# A nanobody against the C-terminal loop of a colicin E3-like ribonuclease domain

A loop rich in charged and polar residues offers little hydrophobic surface to bury, and any hydrogen bond to it has to compete with water. That was the problem posed by this site, which lies mostly in the C-terminal loop of a colicin E3-like ribonuclease domain-containing protein from Hyphomicrobiales. All structures and binding effects here were computed, not measured, and may be mistaken.

Target sequence: MRDGDHGHFPPPPTLKGFPDAVRSRAKTPRDGGGLRTRWVNRGDRTIYEWDYRHGTVEVYDKRGDHKGEADANTGKMIKGRDPTRRIEP

Starting nanobody: EVQLLESGGGEVQPGGSLRLSCAASGFTVSSSLMSWYRQAPGKQREWVSVIRPSGTIHYAESVKGRFTISRDNAKNTLYLQMSSLRAEDTAVYYCAKRKGGIHSQKKYWGQGTLVTVKP

In silico complex, binder last:
């Protein structure tokens, strides 16, 4: 396991830091099985996917390109983009 | 069997230079999306640089102008030339190859090579 020791944070029902984001159909497989919980901003179609290990959201643009990682409660970006990362929008 | 073997890490003073190598087997480096990541103690692994099969290159802002990614197709080897090294560059450096399709988040990883920048 490359991501350090341990952490499993269940997704909240809503993202307090992104009040315009609504739950959407999950598409991205998790390493342990199942699909990552997803929200989409209805205005600009920004995609948020739950990071179970850190209790944060990974942020992608409407084309599925990685924009960074954010705190789900404050909406503050806490990590920059990784251009090797892409999801199915 | 995909294998990645990093080398070239070591101890260096601030302002110094190191060249990291990643010898690859089981696939062709030039036809793969290849990248470098690093992980400082107590921190999450972070992306450093990428070279795409097309030859398109990107760098994290923190290393632009100081680090250069390259590849030698005849030797099937990925490189990271690091210069103007700073204390915050201290980390284990990993080379990576994308595992699976374009939307996969999975990667093959090497075991890493330690870079220590000491005053």
């Amino acid at each position: 396991m490359r991501d350090g020791d341990h952490g499993h944070f269940p997704p909240p029902p809503t993202l307090k830091g992104f009040p315009d984001a609504v739950r959407s159909r999950a598409k991205t497989p998790r390493d342990g099985g199942g699909l990552r919980t997803r929200w989409v901003n209805r205005g600009d179609r920004t995609i948020y996917e739950w990071d179970y290990r850190h209790g944060t959201v990974e942020v992608y643009d409407k084309r599925g390109d990685h924009k960074g990682e954010a705190d789900a409660n404050t909406g503050k970006m806490i990590k920059g983009r990784d251009p090797t990362r892409r999801i199915e929008p | 069997e995909v294998q990645l073997l990093e080398s070239g890490g070591g101890e260096v003073q601030p302002g110094g230079s190191l060249r990291l190598s990643c010898a690859a087997s089981g696939f062709t480096v030039s036809s793969s999306l290849m990248s470098w990541y690093r992980q400082a103690p107590g921190k999450q692994r972070e992306w450093v640089s990428v070279i795409r099969p097309s030859g398109t290159i990107h760098y994290a802002e923190s290393v632009k102008g100081r680090f250069t990614i390259s590849r030698d197709n005849a030797k099937n080897t990925l490189y990271l030339q690091m210069s103007s090294l700073r204390a915050e560059d201290t980390a284990v450096y990993y080379c990576a190859k994308r595992k699976g399709g374009i939307h996969s988040q999975k990667k093959y990883w090497g075991q890493g090579t330690l870079v220590t920048v000491k005053p």

Numbering is sequential along each chain and follows no antibody scheme. In the starting model, the nanobody's framework met the target through Q44 at target K79, Y37 at target D82 and T84, W47 at target D82 and P83, and V50 at target T84. The CDRs covered target P83 through E88. Mutations always refer to the nanobody. Each design was built on and compared with the reference, meaning the best design up to that point.

## CDR3 along target R85 to E88

H103Y+Q105N changed two CDR3 residues of the starting nanobody. H103 had rested against target R86, I87 and E88, while Q105 had hydrogen-bonded to target R85 and the backbone of R86. The change seemed to help predicted binding, and this design became the reference. Y103 covered the same three residues, whereas the shorter N105 only grazed its partners. The larger ring may have outweighed the lost bonds, although this design alone could not separate the two effects.

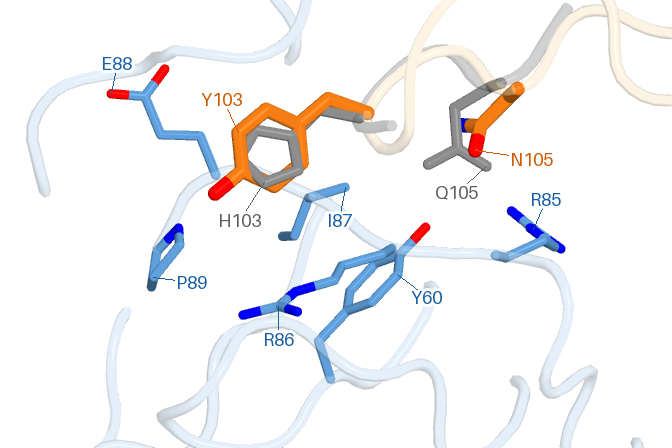
H103Y+Q105N beside target R85 to P89, with old side chains in gray, new ones in orange and target residues in blue. Dashes in these pictures mark polar contacts in a single prediction; the text follows the consensus of the predictions, so the two can differ.

I102Q+N105Q replaced a CDR3 isoleucine that only brushed target R86 and returned the loosely engaged N105 to glutamine. When the pair was introduced, predicted binding improved, and both mutations were carried forward. Q102 hydrogen-bonded to target R86, and Q105 regained its bond to that residue's backbone. An amide can accept a hydrogen bond from arginine as isoleucine cannot, and glutamine reaches farther than asparagine, so either mutation could have contributed.

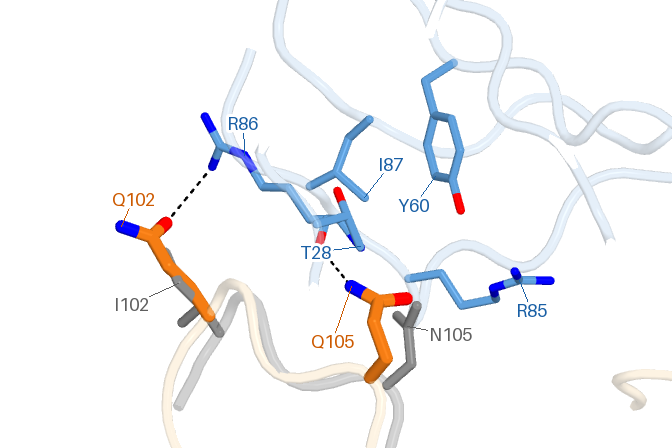
I102Q+N105Q with target R85, R86 and I87.

Q105F put an aromatic ring in place of the amide that bonded to the backbone of target R86. The model indicated a weaker interface, and the reference stood. F105 made only glancing contact with target R85. Its side chain cannot form that hydrogen bond and apparently found little packing in exchange.

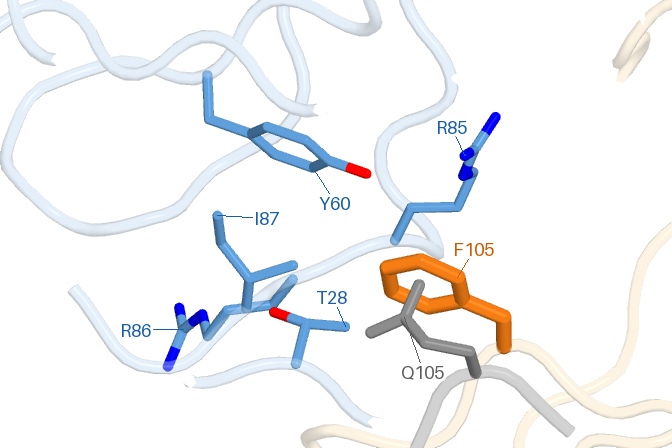
Q105F with target Y60 and R85 to I87.

## Around target T84 and the neighboring CDR3 contacts

S35Y+Y103M enlarged a CDR1 serine that lay just within reach of target T84 and replaced the ring lying on target R86 to E88. Predicted binding of this mutant was greatly diminished. The model could not place the nanobody reliably, so there were no new contacts to interpret. Crowding at position 35 and loss of the ring at 103 were both plausible causes.

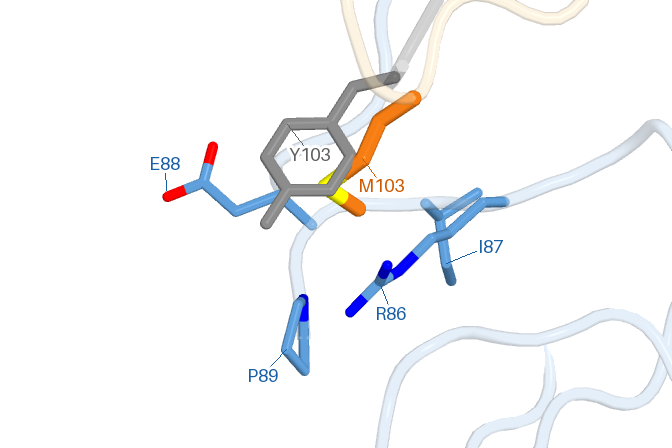
Y103M near target R86 to P89, with the variant laid onto the reference's pose.

L33D+S35E put two acids into CDR1, where L33 had packed against target T84 and S35 had skimmed it. Relative to the reference, the pair was predicted to strongly disfavor complex formation. Again no dependable binding geometry emerged. Two neighboring carboxylates might repel each other and be costly to strip of water, even with target arginines close by.

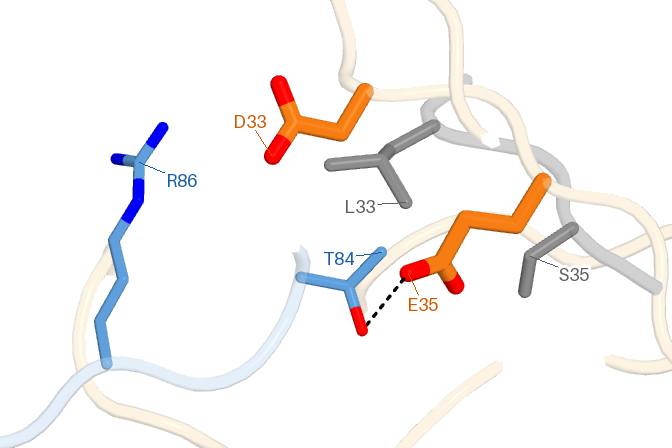
L33D+S35E with target T84 and R86.

Y103F+Q105N removed the hydroxyl from the ring on target R86 to E88 and shortened the side chain bonded to the target R86 backbone. The change seemed to hurt predicted binding and was not kept. F103 retained the tyrosine's packing partners, but N105 lost the bond and scarcely reached target R85. The shorter amide was the more visible explanation, though a role for the hydroxyl could not be excluded.

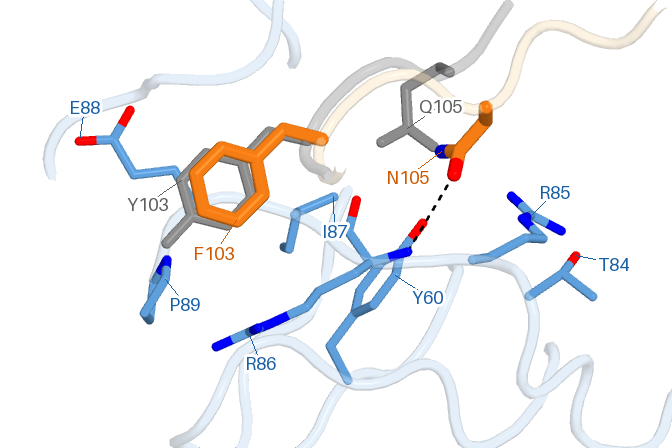
Y103F+Q105N along target T84 to P89.

R98K exchanged one positive residue for another near the start of CDR3, where the arginine had made only marginal contact with target T84. With this mutation in the reference, computed binding improved, and the K98 design became the new reference. K98 hydrogen-bonded to the backbone of target T84. Since the charge was unchanged, the gain probably came from geometry, with lysine's compact ammonium group meeting a carbonyl that the broad guanidinium had not engaged.

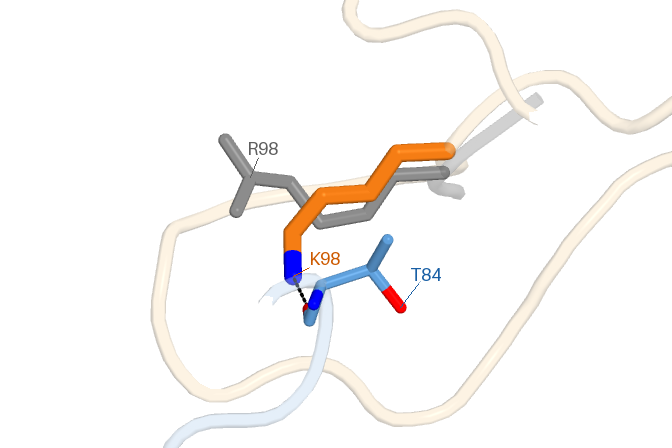
R98K beside target T84.

Y103F+Q105N was then applied to this reference, in which Y103 still lay on target R86 to E88 and Q105 bonded to both target R85 and the R86 backbone. The model again reported a weakened interface. F103 extended its packing to target P89, and N105 kept the backbone bond, but it leaned on target R85 without bonding to it. K98 also lost its bond to target T84. The added packing apparently did not make up for the missing polar contacts.

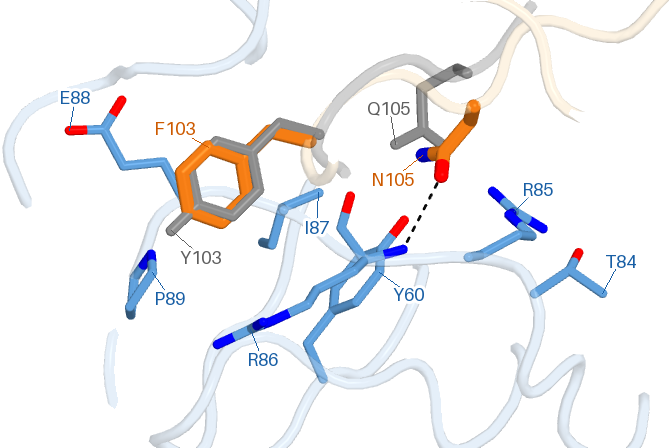
Y103F+Q105N with target Y60 and T84 to P89.

L33Q+Q105T made the leucine against target T84 polar and shortened the glutamine that bonded to target R85 and R86. The mutant showed diminished predicted binding. Q33 stayed against target T84 and added a bond to its backbone, while nanobody S104 gained a main-chain bond with target R86. However, T105 merely packed against target R85, and K98 lost its bond to target T84. The new hydrogen bonds may have been worth less than those given up.

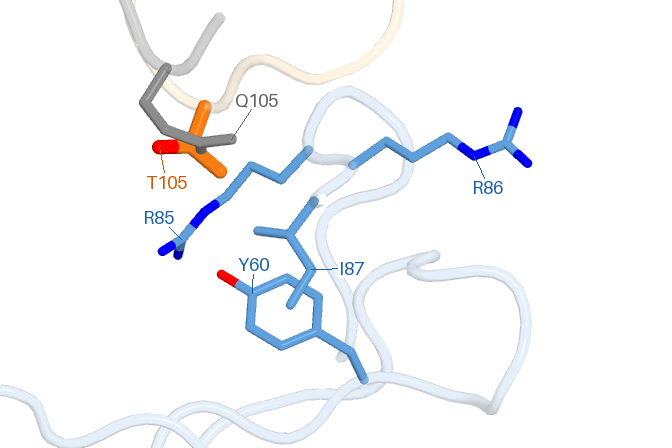
Q105T with target Y60 and R85 to I87.

## Position 103 and the CDR contacts from target P83 to E88

Y103H, on its own, restored the starting histidine where tyrosine lay across target R86, I87 and E88. Relative to the reference, it appeared to disfavor complex formation in the model. H103 touched the same residues, but neighboring Q102 lost its bond to target R86. This design isolated a preference for tyrosine over histidine, perhaps because the larger ring packed more fully and helped hold Q102 in position.

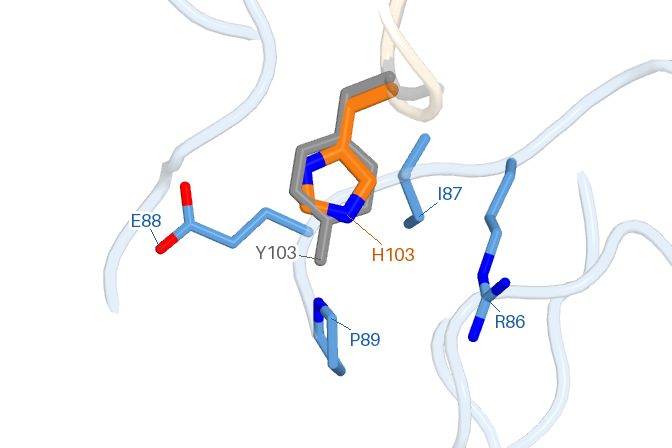
Y103H against target R86 to P89.

L33Y+Y103L placed a ring where leucine met target T84, and a leucine where the ring met target R86 to E88. The change seemed to hurt predicted binding badly. Y33 had no lasting contact with the target, whereas L103 kept all three partners. Q105 gained packing on target R85, and nanobody K107 formed a salt bridge with target D82, without rescuing the design. Tyrosine may have been too bulky for the leucine's place, and leucine a poor substitute for a flat ring.

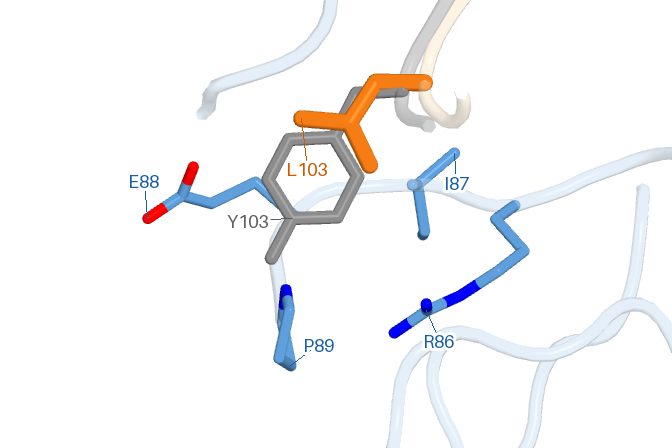
Y103L against target R86 to P89.

R52V+Y103H removed the CDR2 arginine that hydrogen-bonded to the backbone of target P83 and shrank the ring on target R86 to E88. When both were introduced, predicted binding declined sharply, and the model settled on no trustworthy arrangement of the complex. Histidine alone had cost less, which suggested that R52V added to the damage. Valine has neither arginine's reach nor a side-chain hydrogen-bond donor.

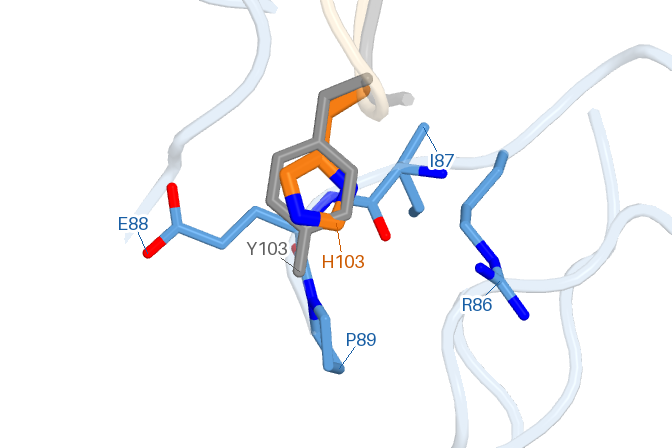
Y103H with target R86, I87, E88 and P89.

R52W+K98T replaced two positive residues that bonded to the target backbone, at P83 and T84 respectively. According to the model, the interface weakened. W52 packed against target P83, as aromatic rings often do with proline, but T98 hardly reached target T84. Nanobody S104 picked up bonds to the backbone of target T84 and R86, while Q102 lost its bond to target R86. The new contacts probably compensated only in part for the two long donors.

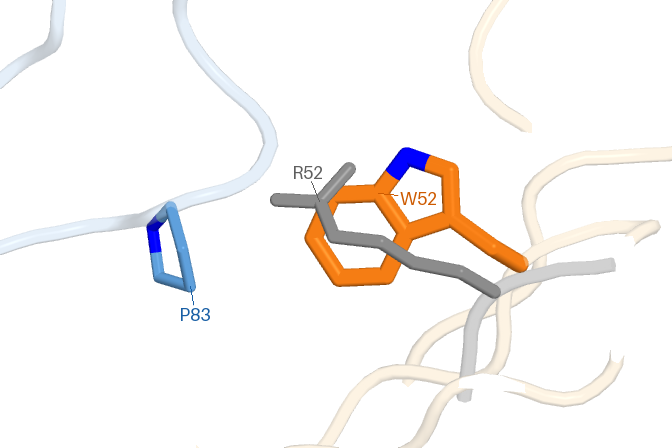
R52W beside target P83.

L33V+Y103N reduced the side chains that packed against target T84 and target R86 to E88. This mutant's computed binding was much diminished. V33 only brushed target T84. N103 hydrogen-bonded to target R86 but packed against target I87 alone, and Q102 went from bonding with target R86 to resting against it. Reduced packing at both positions was a likely cause.

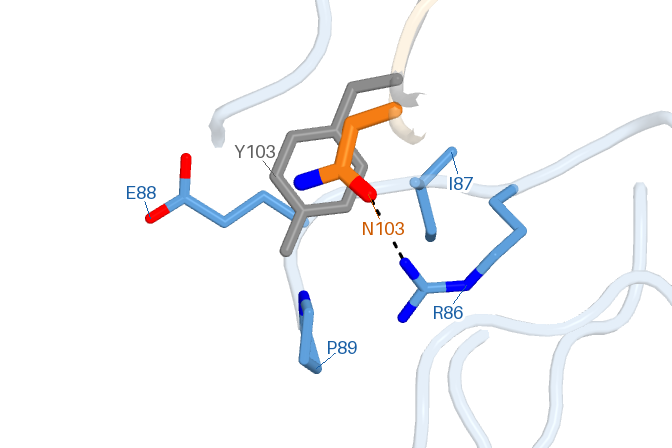
Y103N against target R86 to P89.

S35L+R52L introduced leucines for the serine at the edge of target T84 and the arginine bonded to the target P83 backbone. Compared with the reference, the pair was expected to disfavor complex formation heavily. The modelled complex was too uncertain for contacts to explain the result. As in the other designs that altered S35, a larger side chain may have lacked room, but the loss of the donor at 52 could also have been responsible.

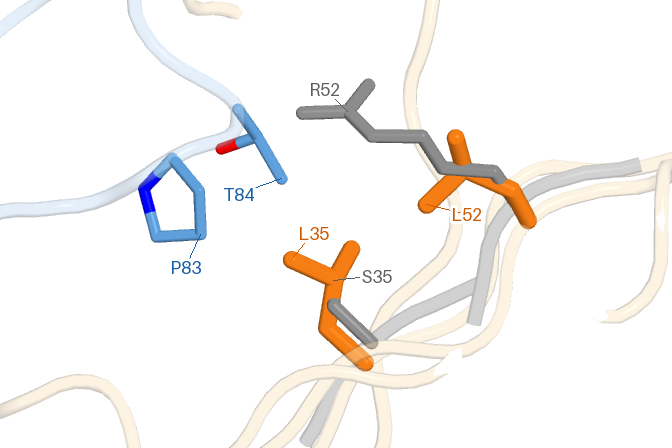
S35L+R52L with target P83 and T84.

L33E+Y103L put an acid in place of the leucine on target T84 and removed the ring from target R86 to E88. The change appeared to hurt modelled binding. Both new residues kept those packing partners, and Q105 gained a bond to target Y60 and packing on target R85, but K98 and Q102 lost their hydrogen bonds. The decline was smaller than with L33Y+Y103L, so glutamate was tolerated better than tyrosine in this background, possibly because it stayed against target T84.

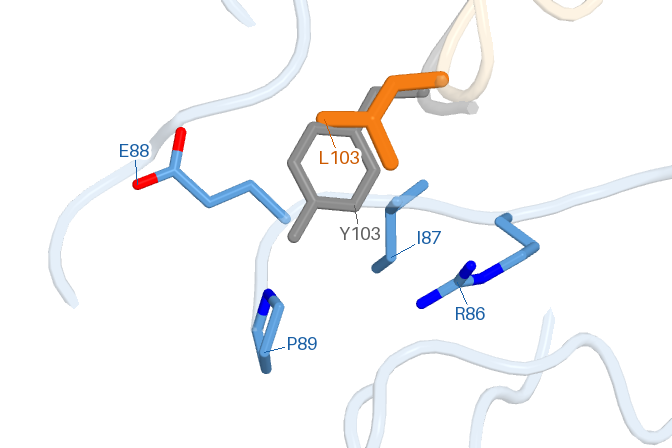
Y103L with target R86, I87, E88 and P89.

Q102W+K107S altered two CDR3 residues that made hydrogen bonds, Q102 to target R86 and K107 to target T84. Once the pair entered the reference, predicted binding fell steeply. W102 lay against target R86 without bonding to it, and S107 had no consistent target contact. Serine was presumably too short to stand in for lysine, though the loss could not be divided between the two mutations.

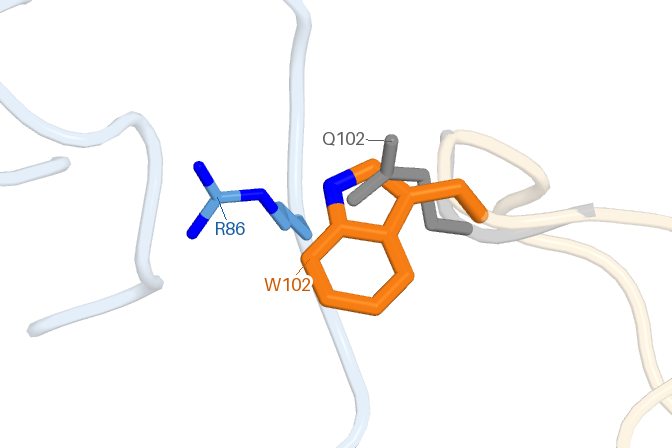
Q102W beside target R86.

L33T+Y103N substituted small polar residues for the leucine on target T84 and the tyrosine on target R86 to E88. The model predicted a far weaker interface. T33 did not stay in contact with the target. N103 bonded to target R86 and packed against target I87 and E88, and Q105 gained a bond to target Y60, but both Q102 and Q105 lost their bonds to target R86. As with L33V+Y103N, the smaller side chains seemed to give up packing and unsettle their neighbors.

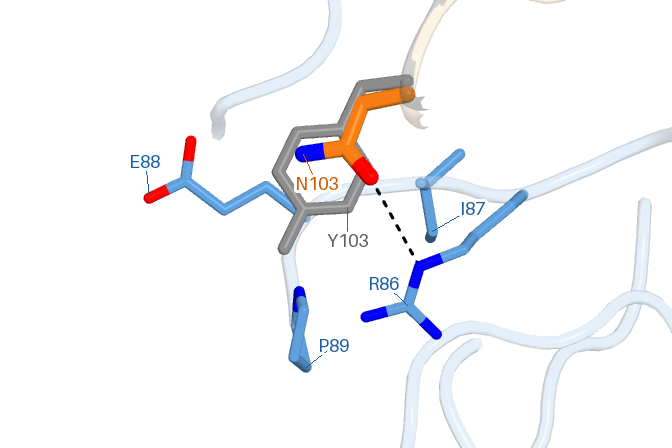
Y103N with target R86, I87, E88 and P89.

## The whole interface

The best design overall was the reference established by R98K, which differed from the start by R98K+I102Q+H103Y, with position 105 back at its original glutamine. Its predicted binding was far better than that of the starting nanobody, and its interface was modelled with moderate confidence.

Final nanobody: EVQLLESGGGEVQPGGSLRLSCAASGFTVSSSLMSWYRQAPGKQREWVSVIRPSGTIHYAESVKGRFTISRDNAKNTLYLQMSSLRAEDTAVYYCAKKKGGQYSQKKYWGQGTLVTVKP

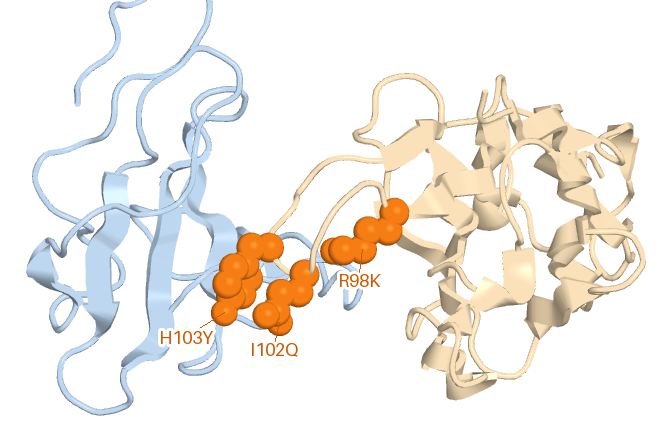
The final complex, with the target in pale blue, the nanobody in pale orange and the side chains of R98K+I102Q+H103Y as orange spheres.

The predictions favored a binder that met this loop with long polar side chains, several of them directed at its backbone. R52 bonded to the main chain of target P83, K98 to that of target T84, and Q105 to that of target R86 as well as to target R85. Q102 and K107 added bonds to target R86 and T84, respectively. For packing, the predictions favored tyrosine at 103, across target R86 to E88, and leucine at 33, against target T84. Framework residues Y37, Q44, R45, W47 and V50 completed the interface, mainly between target K79 and T84, but were never varied.

Single mutations argued against arginine at 98, histidine at 103 and phenylalanine at 105. Less directly, paired mutations argued against enlarging S35, shortening Q105, removing the ring at 103, or replacing L33, R52 or K107. Several lower-ranked designs gained a contact while losing others nearby, so the predictions favored keeping the hydrogen bonds around target T84 and R86 together over adding any one new interaction.